How can a small binder cover a surface that mixes exposed hydrophobic side chains with charges of both signs? Burying the nonpolar groups is useful, but charges and backbone groups that lose their water need new partners. That is the problem posed by a patch of strands and loops on a DUF4183 domain-containing protein from Clostridium, shown here as what may be one domain of it.

Target: MASIEQFEYFELNPNEFNSTEIPVSIMPYVISEVFIDEVIPGNLIWINAVIGGVDNDNETKAASLNINLYKGNVFIPGKEIYSSYIEVDKDGDGDITNVPLSYVDPINKAATNVRYVLTVQLTSNVINVFIRGPITFTALRIRP

Starting binder, a nanobody (VHH): EVQLVESGGGLVQAGGSLRLSCVASGITLKNLQLAWYRQPPGNERDWVATIYRDITLYADSVKGRFTVSRDNAKNTLYLQMNSLEPEDTATYYCWDVDNRIWGQGTLVTVSS

Modelled complex:
Amino acid sequence: MASIEQFEYFELNPNEFNSTEIPVSIMPYVISEVFIDEVIPGNLIWINAVIGGVDNDNETKAASLNINLYKGNVFIPGKEIYSSYIEVDKDGDGDITNVPLSYVDPINKAATNVRYVLTVQLTSNVINVFIRGPITFTALRIRP
Amino acid sequence: EVQLVESGGGLVQAGGSLRLSCVASGITLKNLQLAWYRQPPGNERDWVATIYRDITLYADSVKGRFTVSRDNAKNTLYLQMNSLEPEDTATYYCWDVDNRIWGQGTLVTVSS
């Protein structure tokens, strides 16, 4: 029987969709971080996130976003432990996209103060792309 | 009234170092997401580095040579630039990502 040994989370406006306006650009934006106090080999870290309200208000250009998950505190290309890519068409019929992420990080080496960092960025310079919320980002340490 | 004022730019020879400062007034930097951008002559502003709390992120072109940091007691964002190359010549701006406020810029010229 698997057991949850630690639960960590970040929330932004969970009850208030369209209550924020985070501009997205080719600069990586740090959504948040979560920490797991300690891990041992055989632990699984289950990461879940929803980046709600992705909205491309550009009337002429589609936008593409990378959503990256890092383990640690330094952005290094190729060091993402999970990466996803979405395309959001140019502004049309009120298109709002919620982007889910679910990933399991298997632990092979004991460590303490393990950090997970979630970022978003555009792949090309398109103006008027926003994240309007809500946002959730959670981590569970599981002993299988 | 919120202001970001960069300083520390100037003329430096290739291989040299500079430290840029961005002093904030009217706002506390401690928990803000902050960035450095640069605008080479005749080009668009390019992202250089981001800091959020103790998380730092760098563009590939400056990784290993530049270090972003913040001194909360002085309400100041820094960019330490080492091993400078002529291609680093640009006006450098600090950017408050959360409040969408630019500084005025400081010019860095790297000569060969």

Every structure here, and every gain, loss or tie, is computed rather than measured. Residues are numbered sequentially along each chain, not by an antibody scheme.

In the starting model, the binder's framework residues Y37 and W47 and its CDR3 residue V97 gather around target M27. Binder Q33 in CDR1 lies against target Y29 and V30. CDR2 reaches across target V30, E33, F75, R115 and V117, while binder R100 in CDR3 meets target E21 and P23. Each round is compared with the working design, the best so far.

Does I55V give the target a stronger partner than the working design?

Prediction: No, a weaker one. Binder I55, in CDR2, rests against target V30, E33 and V117. Valine keeps the branched, nonpolar character but is one carbon shorter, and the variant cannot be placed on the target with confidence. The extra reach of isoleucine probably helps fill this space, and I55 stays.

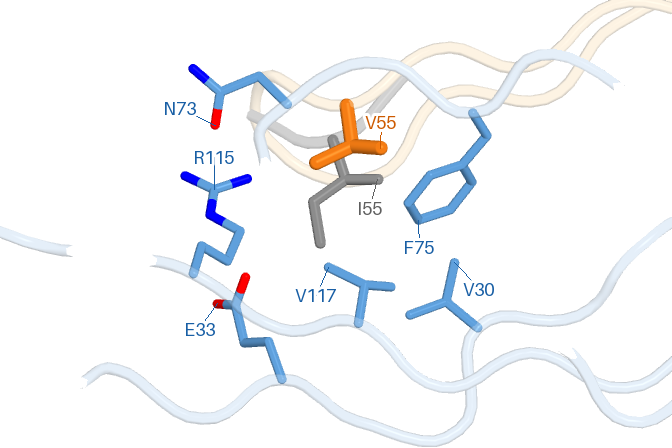
I55V near target V30, E33 and V117, with the old side chain gray, the new one orange and target residues blue. Each close-up shows one of several predicted models, with close polar atoms joined by dashes; some don't hold up in repeat predictions, and the text doesn't count them.

How would you describe the impact of T50S/R53S/D54E/L57V on binding?

Prediction: Negative, most likely. All of these positions lie in the binder's CDR2. T50 grazes target M27 and P28, R53 and D54 form salt bridges with target E33 and R115 respectively, and L57 leans on target F75. The variant removes a positive charge, lengthens an acid and trims the other side chains, and no reliable pose emerges. The loss cannot be assigned to any one substitution, and none is kept.

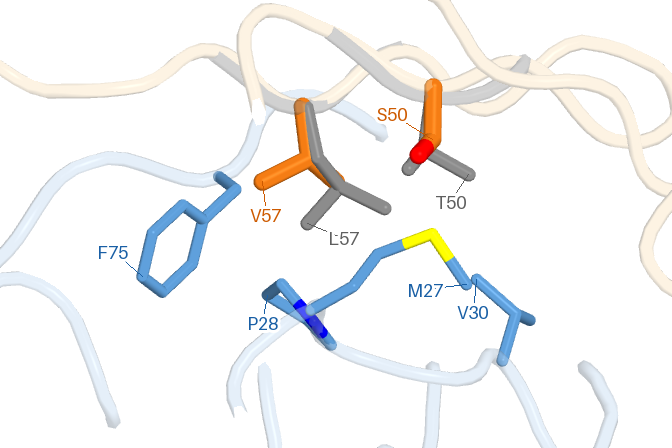
L57V and T50S near target M27, P28, V30 and F75, with the variant laid onto the earlier design's pose.

Is I55W an upgrade over the working design?

Prediction: No, it's a downgrade. A broad, rigid indole replaces the isoleucine lying against target V30, E33 and V117, and the binding arrangement becomes uncertain. Since the smaller valine also loses, this spot seems to need a particular size and shape as well as hydrophobicity. The binder retains I55.

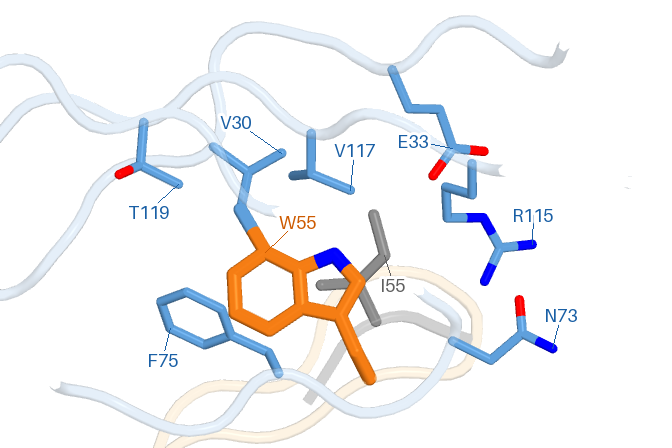
I55W among target V30, E33, F75 and V117.

Does binding get worse or better with R100N?

Prediction: Worse, most likely. Binder R100, in CDR3, forms a salt bridge with target E21, hydrogen bonds to its backbone and lies against target P23. Asparagine can donate hydrogen bonds, but it is short and neutral, and the model no longer settles on a pose. Arginine's length and charge plausibly both suit this acidic loop, and it remains.

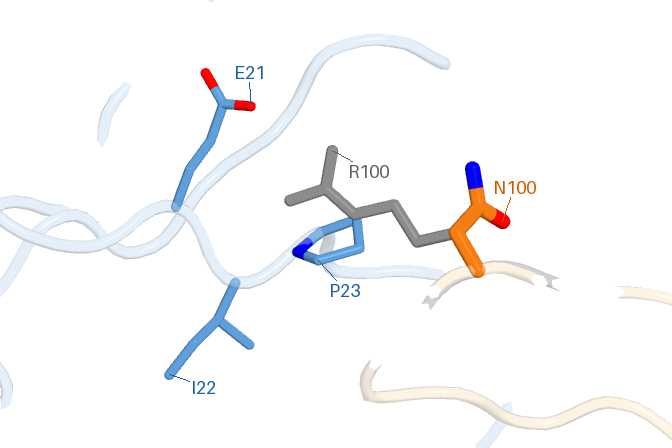
R100N beside target E21, I22 and P23, with the variant superimposed on the earlier design's pose.

Say we engineer D98T into the binder. Gain, loss, or no real change?

Prediction: Gain. Binder D98, in CDR3, only brushes target Y29, and threonine makes no persistent contact with the target, so the contacts do not explain the improvement. Removing a negative charge near an aromatic surface may help, or the loop may sit more comfortably. D98T enters the working design.

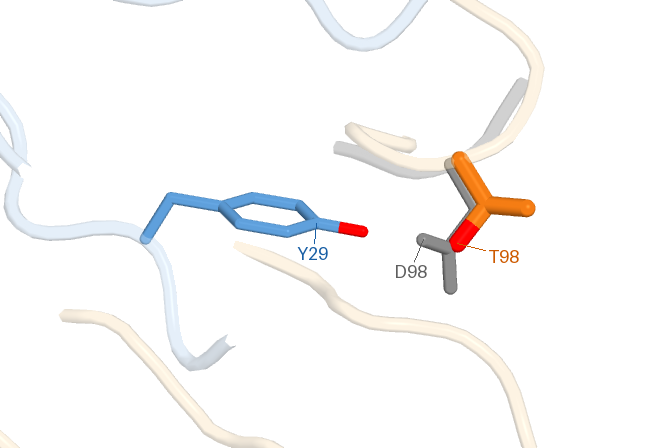
D98T and target Y29.

Does R53L give the target a stronger partner?

Prediction: No, a far weaker one. Binder R53, in CDR2, pairs with the carboxylate of target E33. Leucine offers neither a charge nor a hydrogen bond donor, and the variant has no dependable placement. This single substitution suggests that the salt bridge matters, perhaps all the more because binder D54 puts another negative charge close to target E33. R53 is retained.

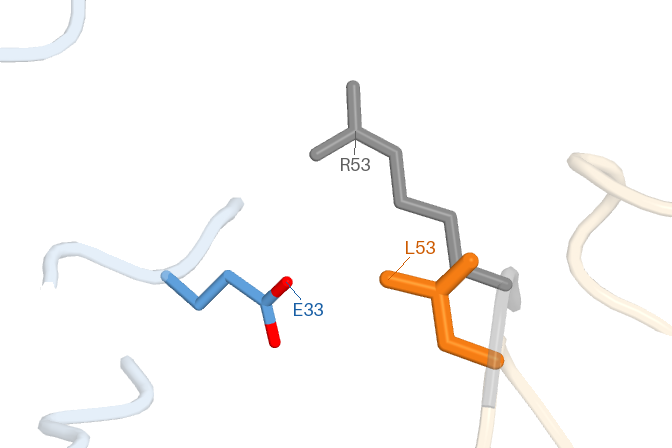
R53L and target E33.

What is the impact of Y52I on binding?

Prediction: Strongly negative, most likely. The ring of binder Y52, in CDR2, sits against target V30. Isoleucine is hydrophobic too, yet the complex cannot be modelled confidently with it. A flat aromatic face may cover the valine, or support the binder's own loop, in a way that a branched side chain cannot. The working design keeps Y52.

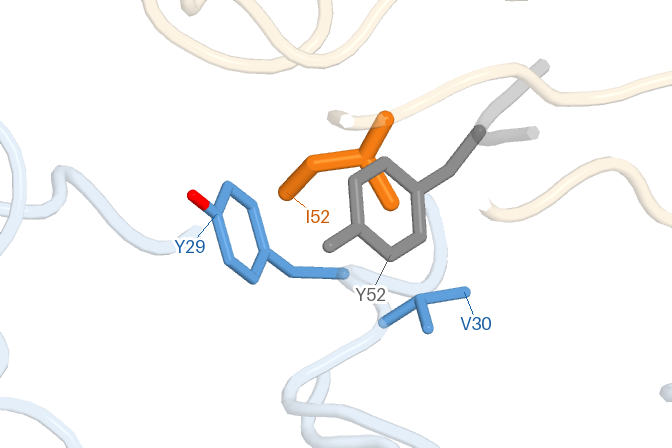
Y52I next to target Y29 and V30.

Is D54F an upgrade for binding?

Prediction: No, it's a large downgrade. Binder D54 has mixed surroundings, with a salt bridge to target R115 and a like charge nearby on target E33. Phenylalanine removes both the attraction and the repulsion while adding bulk, and no convincing pose results. The salt bridge may be worth more than the repulsion costs, or the ring may not fit this CDR2 turn. D54 stays.

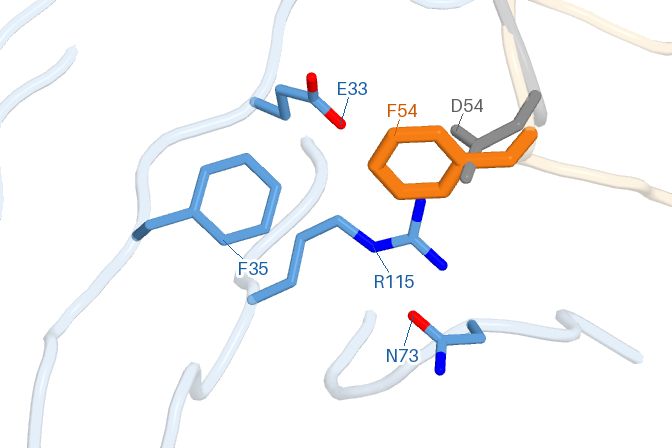
D54F near target E33, F35, N73 and R115.

Is binding worse or better with L57M?

Prediction: Much better, most likely. In the working design, binder L57 in CDR2 touches target P28 and F75. Methionine preserves both contacts and extends to target T119, which suggests that a longer, flexible, unbranched chain follows this surface more closely. Elsewhere, binder T50 now packs against target M27, while binder K63 loses contact with target I76. L57M is carried forward.

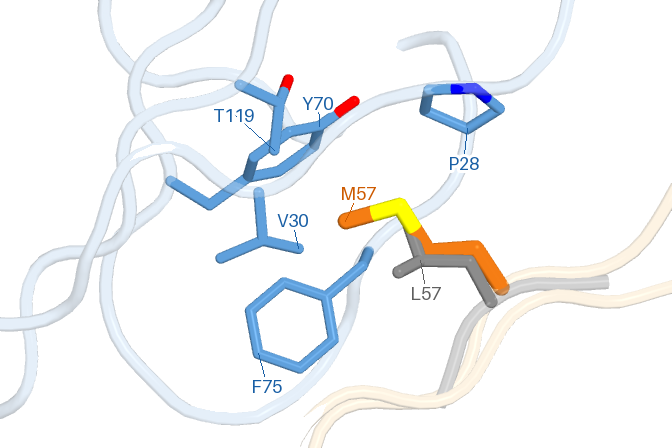
L57M among target P28, Y70, F75 and T119.

Suppose we introduce T50W/R53Y/M57V/R100I. Gain, loss, or no real change?

Prediction: A large loss. Binder T50 lies against target M27, and binder M57 spans target P28, F75 and T119. Tryptophan could crowd the first spot and valine could underfill the second. Meanwhile, R53Y and R100I remove the charges that pair with target E33 and E21. The variant's position on the target is unresolved, and the individual effects cannot be separated. The whole set is dropped.

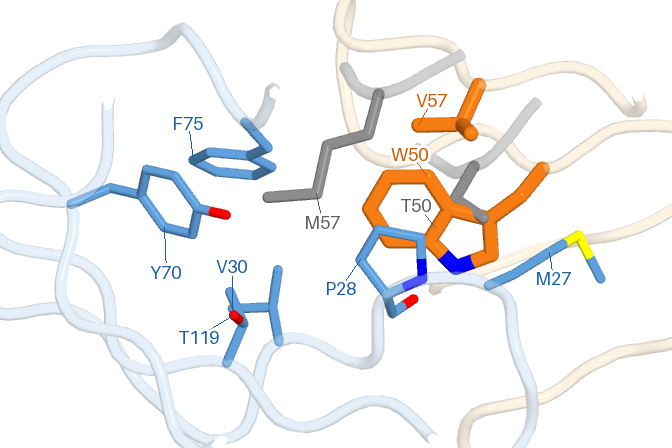
T50W and M57V near target M27, P28, F75 and T119.

Does Q33N make a stronger partner for the target?

Prediction: No, a much weaker one. Binder Q33, in CDR1, packs against target Y29 and V30 and hydrogen bonds to the V30 backbone. Asparagine keeps the amide on a shorter stem, and here it yields no trustworthy pose. With the surrounding binder residues as they are, the amide may be poorly placed to reach the strand. Q33 stays for this round.

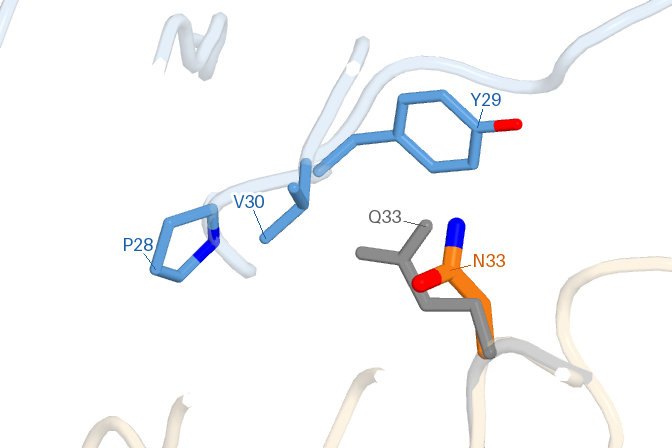
Q33N beside target P28, Y29 and V30, with the variant overlaid on the earlier design's pose.

How would you describe the effect of Q33Y?

Prediction: Strongly negative, most likely. Tyrosine might seem a natural neighbour for target Y29 and V30, but it replaces the amide at the V30 backbone with a bulky ring whose hydroxyl lies much farther out. The model finds no clear way to seat this variant. A lost hydrogen bond and crowding are both plausible causes, and the working design is unchanged.

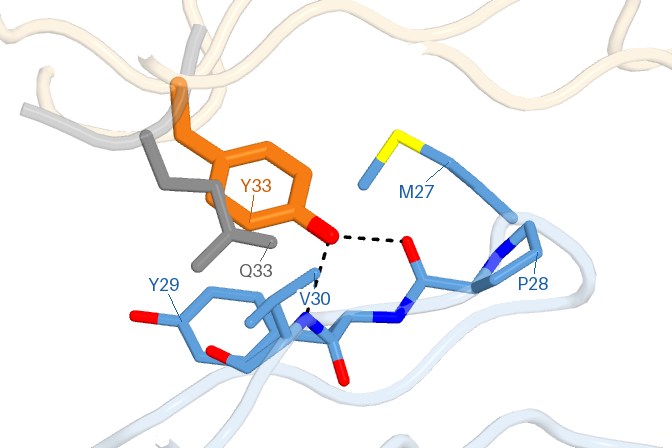
Q33Y near target M27, P28, Y29 and V30.

Is L32N/Q33N/Y52F/T98A an upgrade over the working design?

Prediction: Yes, it's an upgrade. Binder N33 reproduces glutamine's packing on target Y29 and V30 and its hydrogen bond to the V30 backbone. Binder F52 still covers target V30, so that contact does not need the hydroxyl. Binder positions 32, in CDR1, and 98, in CDR3, have no lasting target contact before or after. New contacts appear elsewhere: binder A35 meets target M27, binder Y37 hydrogen bonds to target S25, and binder W47 reaches target I26.

Q33N loses badly alone but is accommodated here, perhaps because the accompanying substitutions let the binder sit slightly differently. No single change can take the credit, and all four join the working design.

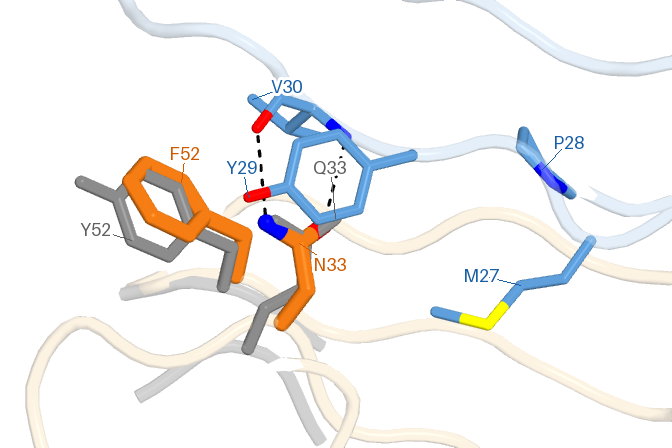
Q33N and Y52F with target M27, P28, Y29 and V30.

Does L34V make binding worse or better?

Prediction: Most likely neither. Binder L34, in CDR1, makes only glancing contact with target M27, and valine has no consistent contact with the target. This side chain probably serves mainly the nanobody's own core, where a smaller hydrophobic residue seems tolerable. With no advantage to the change, L34 stays.

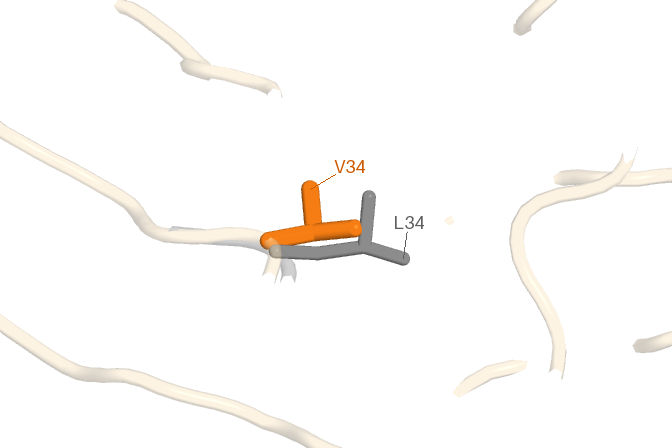
L34V, with no target residue close enough to be drawn.

Say we build in A35P/T50P/F52M/R100T. Gain, loss, or no real change?

Prediction: A large loss. Binder A35 and T50 both touch target M27, and T50 also hydrogen bonds to the backbone of target P28. Prolines could distort the binder's strands at these positions, and T50P removes a hydroxyl. F52M takes the ring away from target V30, and R100T gives up the charge facing target E21. No pose is well supported, any of these changes could contribute, and none is adopted.

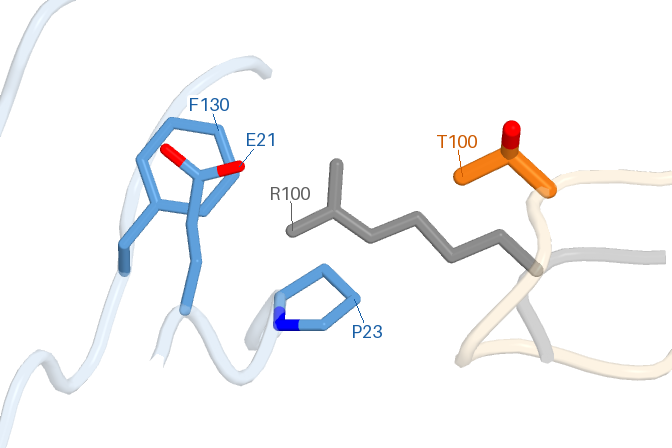
R100T near target E21, P23 and F130, with the variant laid onto the earlier design's pose.

The best design overall is the one from the L32N/Q33N/Y52F/T98A round, which differs from the start by L32N/Q33N/Y52F/L57M/D98A. It is predicted to bind far better than the starting nanobody, and its interface is modelled with confidence.

Final binder: EVQLVESGGGLVQAGGSLRLSCVASGITLKNNNLAWYRQPPGNERDWVATIFRDITMYADSVKGRFTVSRDNAKNTLYLQMNSLEPEDTATYYCWDVANRIWGQGTLVTVSS

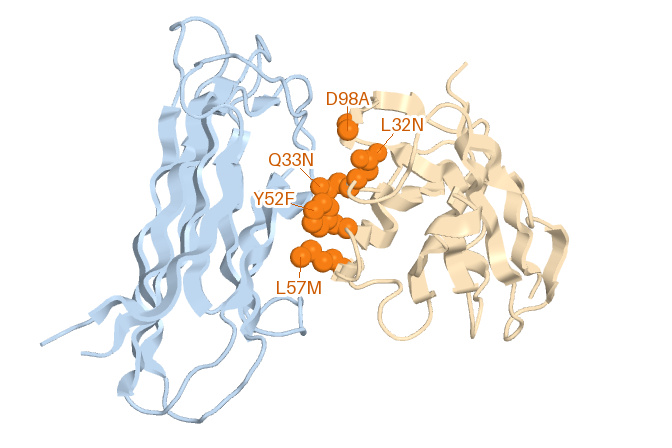
The whole final complex, with the target pale blue, the binder pale orange and the side chains that differ from the start as orange spheres.

For this target, the predictions favor closely fitted nonpolar packing bordered by complementary charges. Binder A35, Y37, W47, T50 and V97 surround target M27, with Y37 and T50 adding hydrogen bonds to target S25 and the P28 backbone. Target V30 is best served by an aromatic ring at binder position 52, isoleucine at 55 and an amide at 33 that reaches its backbone. Methionine at binder position 57 gives the clearest single gain, and in the final model it touches target P28, Y70, F75 and T119.

Around that centre, the predictions favor binder R53 facing target E33, binder D54 facing target R115 and binder R100 facing target E21, with a small neutral residue at binder position 98. They argue against neutral replacements for those paired charges, against valine or tryptophan at 55, against isoleucine at 52 and against tyrosine at 33. Asparagine at 33 is favored only together with the substitutions that accompany it, so it should not be transferred on its own.